A helical surface that mixes leucines and isoleucines with asparagines and charged side chains poses a chemical problem: a binder has to cover the nonpolar parts without stranding polar groups away from water. The site here is such a surface, on a histidine kinase from Anaerocolumna (possibly a single domain of it), and the binder is a nanobody. All structures and outcomes are computed predictions, and none has been confirmed by experiment.

Target: MVNNMQEESLKIKQLEALEELYHYSQKLIPAIETVSGELRGNGQEDTDEYLKSILNGINWIIEVLNRTMDLVNVGEVIIDKEKINLVIHDLGEAIKGKNDEMIAEALTKEVLPFIVDSSIRAAVLTNQILN

Starting nanobody: EVQLVESGGGLVQAGGSLGLSCSASGLDFILSIMGWYRQAPGKQREFVARINIFGVTDYADTVKGRFTISRDNAKNTVYLQMNSLKPEDTAVYYCSSENAFGEVYWGQGTLVTVSS

Backbone model:
């Protein structure tokens, strides 16, 4: 009985986090496009601080997905842990190398599709969109 | 079960240096935000440093330029290199891990004493 209440409470937290993930992604997706453009030649004085904020947001999304993977992947694997690890590696290496073009590439080619797919799945699971 | 075990604390003179480490188990370290907090006698626990999964770091203003956080994902270990230590840095230092739900896990702490 206690374990069932704990499991139900966890599932409620997971669904709440997935709903927040959906809403946050609506802001994060255009922000990624903007900062990627800044990295590719439209650099601004605040680009580095803006990028740091976006990276923290991406980190949060990844952690939500990691803790909700059992719900997200019910029925079929949508979010693969191997893909998460690849995104972390490729983006992390680009950041360590301070290579703006590589960072922008990782953001637009790897991170952005991943965020979009995750957001759509979260929206379906939390009844934000028709499936 | 999450376990965070700090080591490296001790007595050091002002101006000296000390390196702390924290060994983590029972969590997915690569996907974890890791950090250091400290608590001086009679004070509230305060933020010191944090490092996210991409290696992005953040520091309390009082330690910027003197302390460096780093992580070794292969060893499931986070480090705090403390340089130019002051008596005001005297505290119990706690390793931390925070998840996306706002839940924070703590180590048992390691005492750092900086003498005049």
């Amino acid at each position: 009985m206690v374990n069932n209440m704990q499991e139900e409470s966890l599932k409620i937290k997971q669904l709440e986090a997935l709903e927040e993930l959906y809403h946050y992604s609506q802001k994060l997706i255009p922000a990624i496009e903007t900062v990627s453009g800044e990295l590719r030649g439209n650099g601004q004085e605040d680009t580095d601080e803006y990028l740091k904020s976006i990276l923290n947001g991406i980190n949060w999304i990844i952690e939500v997905l990691n803790r909700t993977m059992d719900l997200v992947n019910v029925g079929e694997v949508i979010i693969d842990k191997e893909k998460i690890n690849l995104v972390i590696h490729d983006l992390g290496e680009a950041i360590k190398g301070k290579n703006d073009e590589m960072i922008a590439e990782a953001l637009t080619k790897e991170v952005l599709p991943f965020i979009v797919d995750s957001s759509i799945r979260a929206a379906v699971l939390t009844n934000q969109i028709l499936n | 079960e999450v376990q965070l075990v700090e080591s490296g604390g001790g007595l050091v003179q002002a101006g000296g240096s000390l390196g702390l480490s924290c060994s983590a188990s029972g969590l997915d370290f690569i996907l974890s935000i890791m950090g250091w907090y400290r608590q001086a006698p009679g004070k509230q626990r305060e933020f010191v440093a944090r490092i996210n999964i991409f290696g992005v770091t953040d520091y309390a203003d009082t330690v910027k330029g003197r302390f460096t956080i780093s992580r070794d994902n292969a060893k499931n270990t986070v480090y705090l290199q403390m340089n130019s230590l002051k008596p005001e840095d005297t505290a119990v230092y706690y390793c931390s891990s925070e998840n996306a739900f706002g839940e924070v896990y703590w180590g048992q702490g390691t005492l750092v004493t900086v003498s005049s």

Numbering runs sequentially along each chain, without an antibody scheme. Mutations are always in the binder, and each variant is compared with the reference, the best design up to that point.

## Variant 1

In the binder's CDR2 loop, Ile53 packs against target Asn59, Ile62 and Ile88, and its backbone hydrogen-bonds to Asn59. What does Ile53 to Leu do?

Result: The variant ranks worse and is dropped. It cannot be placed reliably on the target, so its contacts are unknown. Leucine is the same size but branches farther from the backbone, which suggests that shape matters here.

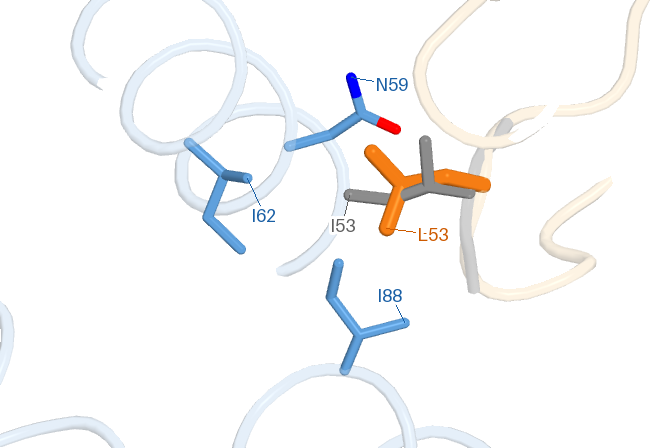
Ile53 to Leu near target Asn59, Ile62 and Ile88, with the old side chain gray, the new one orange and target residues blue. The close-ups each come from a single predicted structure, whose polar contacts are dashed; the text follows the consensus of the predictions, so the two can differ.

## Variant 2

Ile33 in CDR1 rests against target Asn59, while Glu98 in CDR3 grazes target Glu63. How do Ile33 to Thr and Glu98 to Pro fare together?

Result: The pair is predicted to bind better and becomes the reference. Thr33 hydrogen-bonds to Asn59 and Glu63, while Pro98 has no lasting contact. A hydroxyl plausibly suits these polar neighbors, though this variant cannot separate the two mutations.

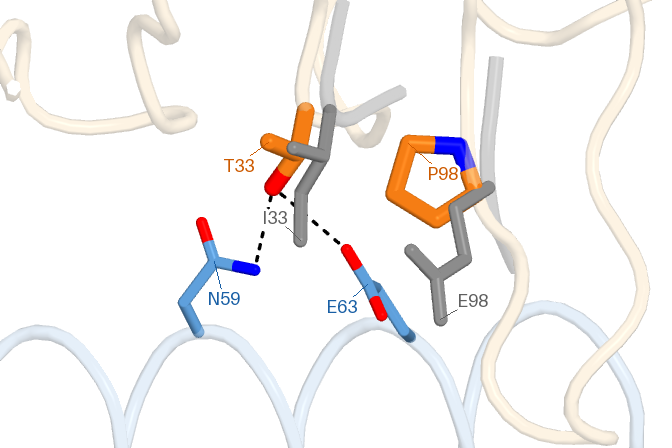
Ile33 to Thr and Glu98 to Pro, with target Asn59 and Glu63.

## Variant 3

Asp28 in CDR1 forms a salt bridge with target Lys81, and Ala100 in CDR3 touches target Glu63 and Val64. What follows from Asp28 to Glu with Ala100 to Leu?

Result: The ranking is essentially unchanged, and the reference stays. Glu28 keeps the salt bridge, and Leu100 packs against Val64 and Arg67. Keeping the charge and trading one contact for another may leave little net difference.

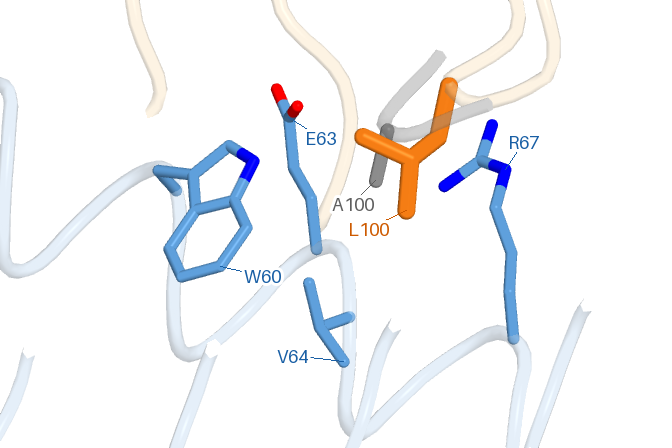
Ala100 to Leu among target Trp60, Glu63, Val64 and Arg67.

## Variant 4

Phe54 in CDR2 lies against target Leu55, Ile58, Asn59, Ile88, Leu91 and Ile95, and nearby Val56 meets target Lys52 and Leu55. What is the effect of Phe54 to Arg with Val56 to Asn?

Result: This variant ranks far worse and is discarded. No dependable pose emerges. Placing charged and polar groups on a largely nonpolar patch probably costs them their water with little in return, although either mutation could be responsible.

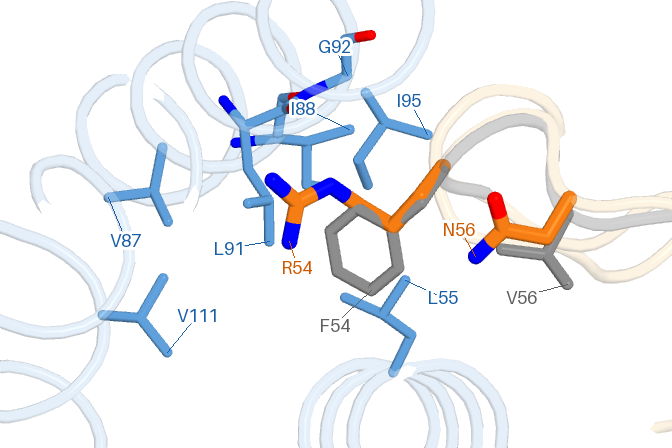
Phe54 to Arg and Val56 to Asn, laid onto the earlier design's pose near target Leu55, Ile88, Leu91 and Ile95.

## Variant 5

Thr33 hydrogen-bonds to target Asn59 and Glu63, and Asn99 in CDR3 only brushes target Glu63 and Arg67. Where do Thr33 to Ile and Asn99 to Leu leave the design?

Result: It is predicted to bind far worse, so neither mutation is kept. Ile33 touches the same partners without hydrogen bonds, and Leu99 remains marginal. Binder Asn52 also stops packing against Asn59, and Val56 against Leu55. The missing hydroxyl is a likely cause, but Leu99 may contribute.

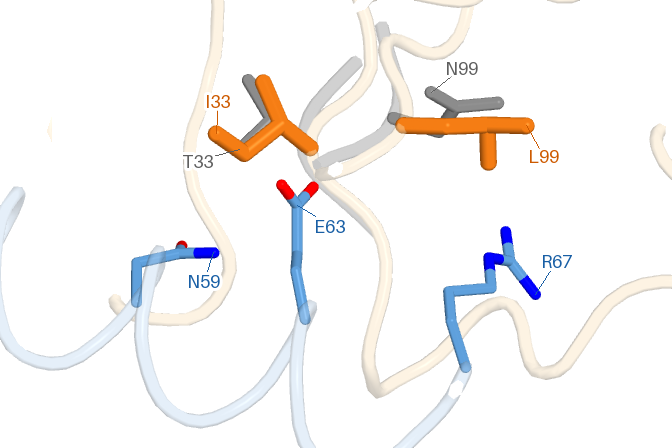
Thr33 to Ile and Asn99 to Leu, with target Asn59, Glu63 and Arg67.

## Variant 6

Asp28 pairs with target Lys81, and Phe101 in CDR3 packs against target Gln14, Ala17 and Arg67. What happens with Asp28 to Glu and Phe101 to Lys?

Result: The combination ranks worse and is set aside. Neither new residue holds a steady contact, and binder Ala100 loses Glu63 and Val64. Since Glu28 appears tolerated in variant 3, suspicion falls on Lys101, which replaces a ring with a positive charge that Arg67 could repel.

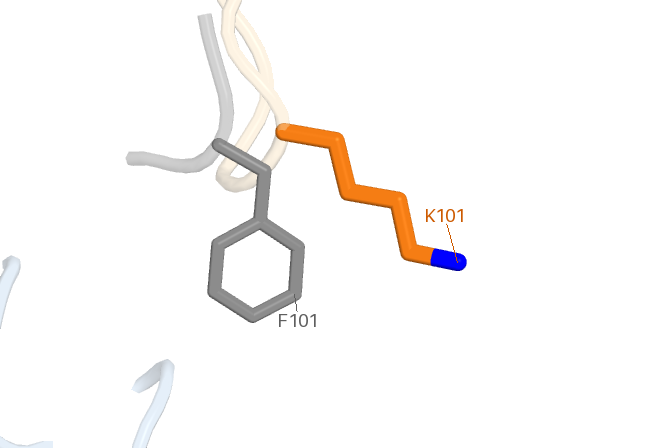
Phe101 to Lys, with the old binder laid onto the new pose and no target residue close enough to draw.

## Variant 7

Phe54 covers the nonpolar patch around target Leu55, Ile88 and Leu91, and Val56 touches target Lys52 and Leu55. How does the design respond to Phe54 to Ile with Val56 to Ile?

Result: It is predicted to bind worse, and the reference stands. Ile54 retains only Leu55, while Ile56 adds Ile95. Elsewhere, Thr33 loses its hydrogen bond to Asn59, Ala100 leaves Val64, and Phe101 leaves Gln14. The loop may sit differently, so nonpolar character alone seems insufficient.

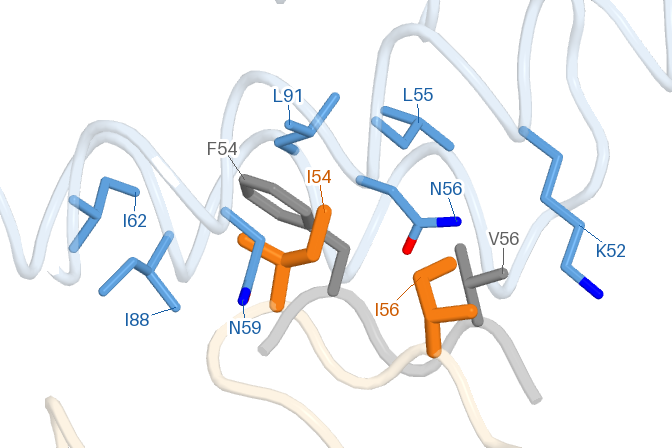
Phe54 to Ile and Val56 to Ile near target Lys52, Leu55, Asn59, Ile88 and Leu91.

## Variant 8

Ile53 sits against target Asn59, Ile62 and Ile88, whereas Tyr105 in CDR3 has no regular partner on the target. What comes of Ile53 to Trp with Tyr105 to Phe?

Result: The variant ranks far worse, has no trustworthy pose and is dropped. Tryptophan is the likelier cause, since position 53 lies within the interface and even leucine fares poorly there. An effect of Phe105 cannot be excluded.

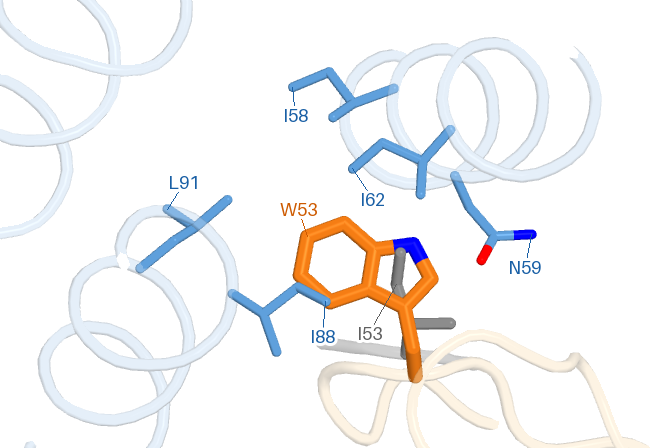
Ile53 to Trp beside target Ile58, Asn59, Ile62, Ile88 and Leu91.

## Variant 9

Phe54 spans the target patch from Leu55 to Ile95, and Phe101 meets target Gln14, Ala17 and Arg67. How do Phe54 to Val and Phe101 to Tyr compare with the reference?

Result: They rank better, and both are carried forward. Val54 packs against Leu55, Asn59 and Leu91, while Tyr101 just reaches Arg67. Binder Ile30 gains contact with Asn85, and binder Asp58 forms a salt bridge with Lys52. However, Leu31 loses Asn66, and Thr33 loses its hydrogen bonds. The nanobody appears to settle into a different fit, and neither mutation can take sole credit.

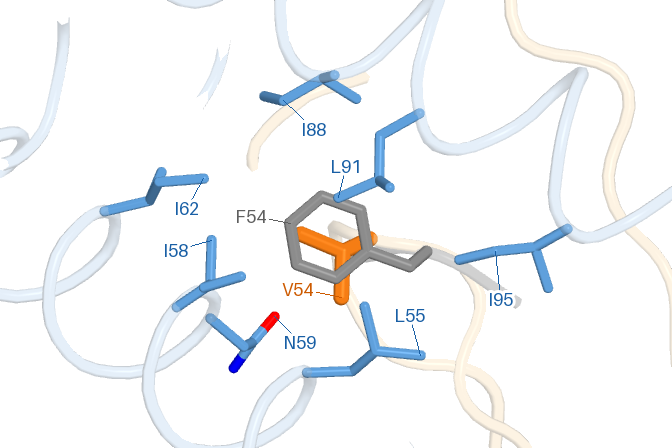
Phe54 to Val among target Leu55, Ile58, Asn59, Ile62, Ile88, Leu91 and Ile95.

## Variant 10

Leu31 in CDR1 packs against target Lys81. What does Leu31 to Thr change?

Result: The variant ranks about the same and is not adopted. Thr31 lightly touches Ile62, Asn66, Asn85 and Ile88, and binder Ile53 gains packing against Asn59. Threonine may be too short to make much use of these neighbors.

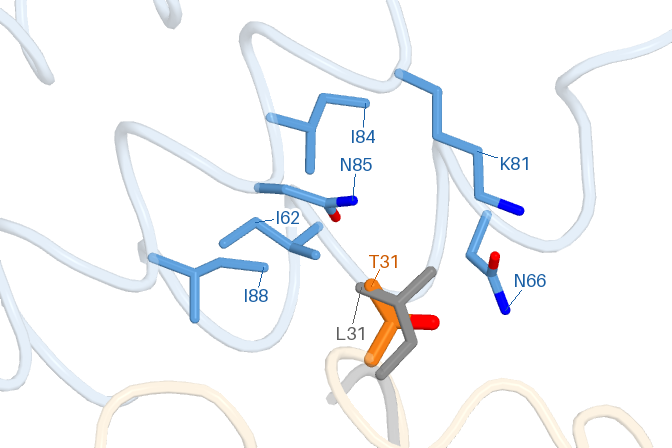
Leu31 to Thr near target Ile62, Asn66, Lys81, Ile84, Asn85 and Ile88.

## Variant 11

Pro98 in CDR3 makes no steady contact with the target. What is the effect of Pro98 to Glu, which restores the starting residue?

Result: This variant is predicted to bind better and becomes the reference. Glu98 has no steady contact either, but binder Ile53 and Ala100 now pack against Glu63, and the Val54 backbone hydrogen-bonds to Asn59. The effect seems indirect, perhaps through release of proline's constraint on the loop. It also suggests that the gain in variant 2 comes from Thr33.

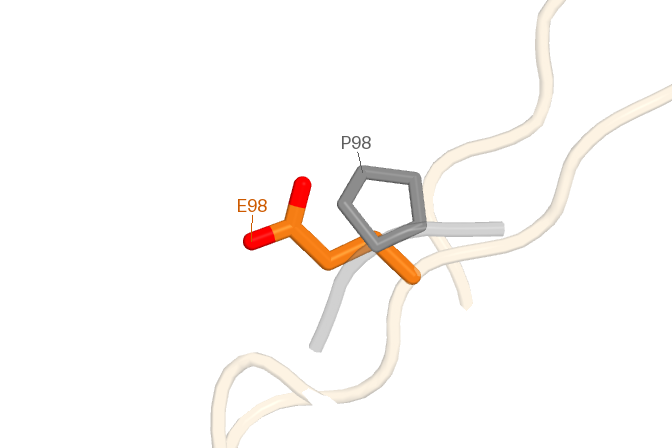
Pro98 to Glu, with no target residue near enough to be drawn.

## Variant 12

Tyr101 now lies against target Arg67. How does Tyr101 to Leu fare?

Result: It ranks worse, so tyrosine stays. Leu101 hardly reaches Arg67, Ile53 loses Glu63, and the backbone of binder Thr57 loses a hydrogen bond to Lys52. An aromatic ring can stack against arginine's flat, charged end, which may explain the preference.

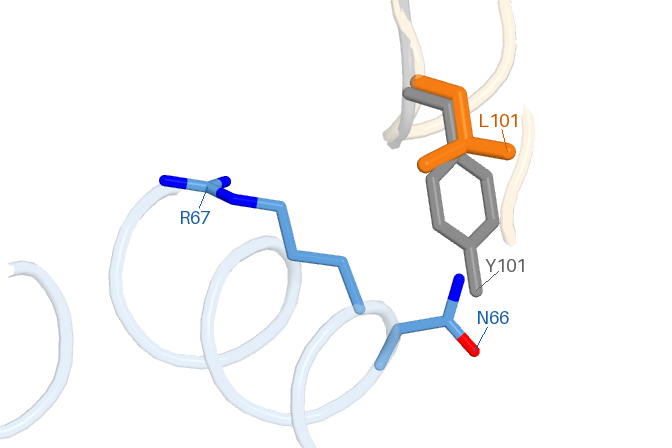
Tyr101 to Leu beside target Asn66 and Arg67.

## Variant 13

In the current reference, Thr33 only grazes target Glu63. What follows from Thr33 to Leu?

Result: The variant is predicted to bind far worse and is rejected. Leu33 finds no stable partner, Ile53 loses Glu63, and Val54 loses its backbone hydrogen bond to Asn59. Threonine's light contact does not explain so large a drop. A larger nonpolar residue may disturb how CDR2 sits, which would also fit the results with isoleucine.

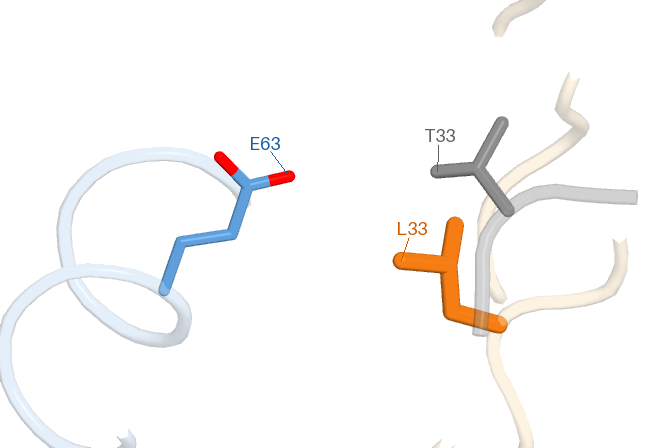
Thr33 to Leu, with target Glu63.

## Variant 14

Val54 packs against target Leu55, Asn59 and Leu91, and its backbone hydrogen-bonds to Asn59. What does Val54 to Met do?

Result: Methionine ranks far worse, and valine is retained. Met54 keeps the backbone bond and touches Leu55, Ile58, Asn59, Ile62 and Ile88. However, Ile53 loses Glu63, and binder Thr57 and Asp58 both lose their bonds to Lys52. Its reach into the patch may shift the loop at the expense of other contacts. Size alone is an unlikely explanation, since the bulky phenylalanine serves in earlier references.

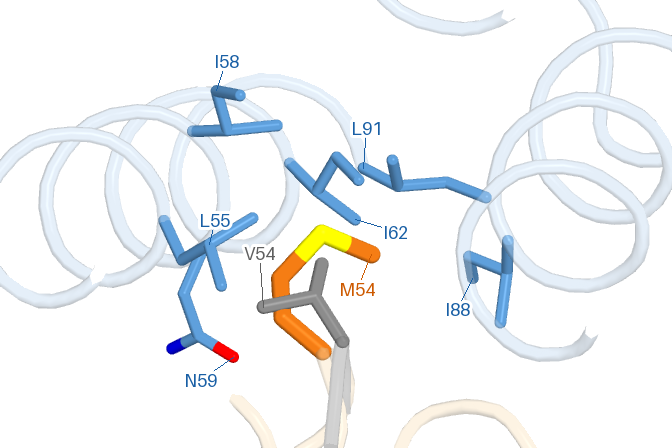
Val54 to Met among target Leu55, Ile58, Asn59, Ile62, Ile88 and Leu91.

## Variant 15

Leu31 now touches target Asn66 and Lys81. What happens with Leu31 to Tyr?

Result: The variant is predicted to bind better and becomes the reference. Tyr31 packs against Ile62, Asn66, Lys81, Ile84 and Ile88 and hydrogen-bonds to Asn85, while Ile53 gains packing against Asn59. Tyrosine probably suits this mixed pocket by filling space that leucine and threonine leave open while also offering a polar tip.

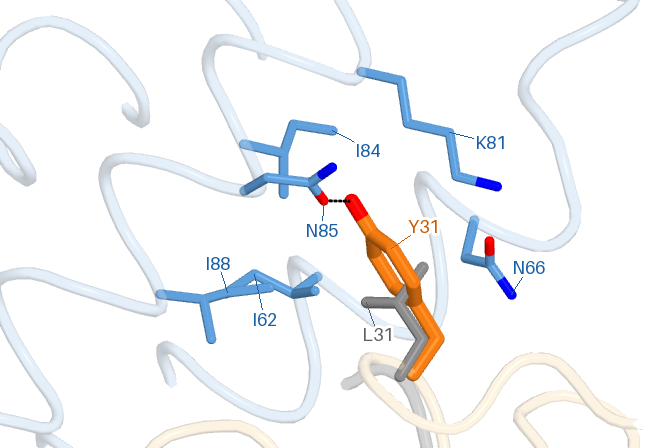
Leu31 to Tyr among target Ile62, Asn66, Lys81, Ile84, Asn85 and Ile88.

## What the target wants

Variant 15 is the best design overall. It ranks far better than the starting nanobody, and its interface is predicted with confidence. It carries Leu31 to Tyr, Ile33 to Thr, Phe54 to Val and Phe101 to Tyr.

Final nanobody: EVQLVESGGGLVQAGGSLGLSCSASGLDFIYSTMGWYRQAPGKQREFVARINIVGVTDYADTVKGRFTISRDNAKNTVYLQMNSLKPEDTAVYYCSSENAYGEVYWGQGTLVTVSS

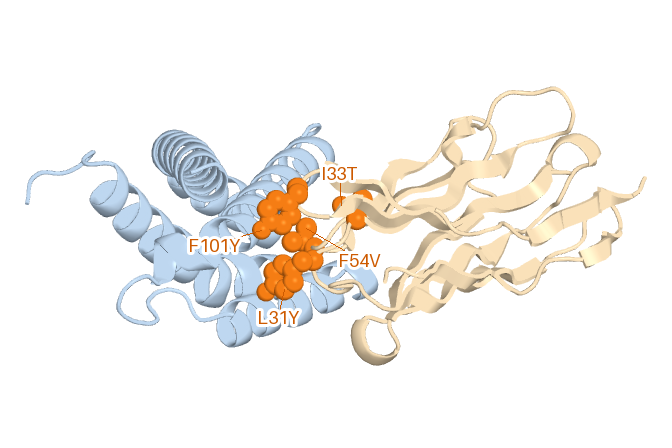
The whole final complex, with the target pale blue, the binder pale orange and side chains that differ from the start as orange spheres.

The predictions favor a closely fitted CDR2 at the center. Binder Ile53, Val54 and Val56 cover the nonpolar surface around target Leu55, Ile62, Ile88 and Leu91. Target Asn59 hydrogen-bonds to binder Asn52 and the backbone at 53 and 54, while target Lys52 pairs with binder Asp58 and the Thr57 backbone.

Around this core, the predictions favor tyrosine at binder position 31 for both packing and hydrogen bonding, a small polar threonine at 33, and an aromatic ring at 101 against target Arg67. An acidic residue at 28 complements target Lys81, and glutamate is preferred to proline at 98.

They disfavor larger nonpolar residues at 33, leucine at 53 or 101, and methionine at 54. Tryptophan at 53, lysine at 101, and the arginine–asparagine and isoleucine pairs at 54 and 56 also look unfavorable, though these appear only in combinations. Extra contacts at one position are worth seeking only when the rest of the interface stays in place.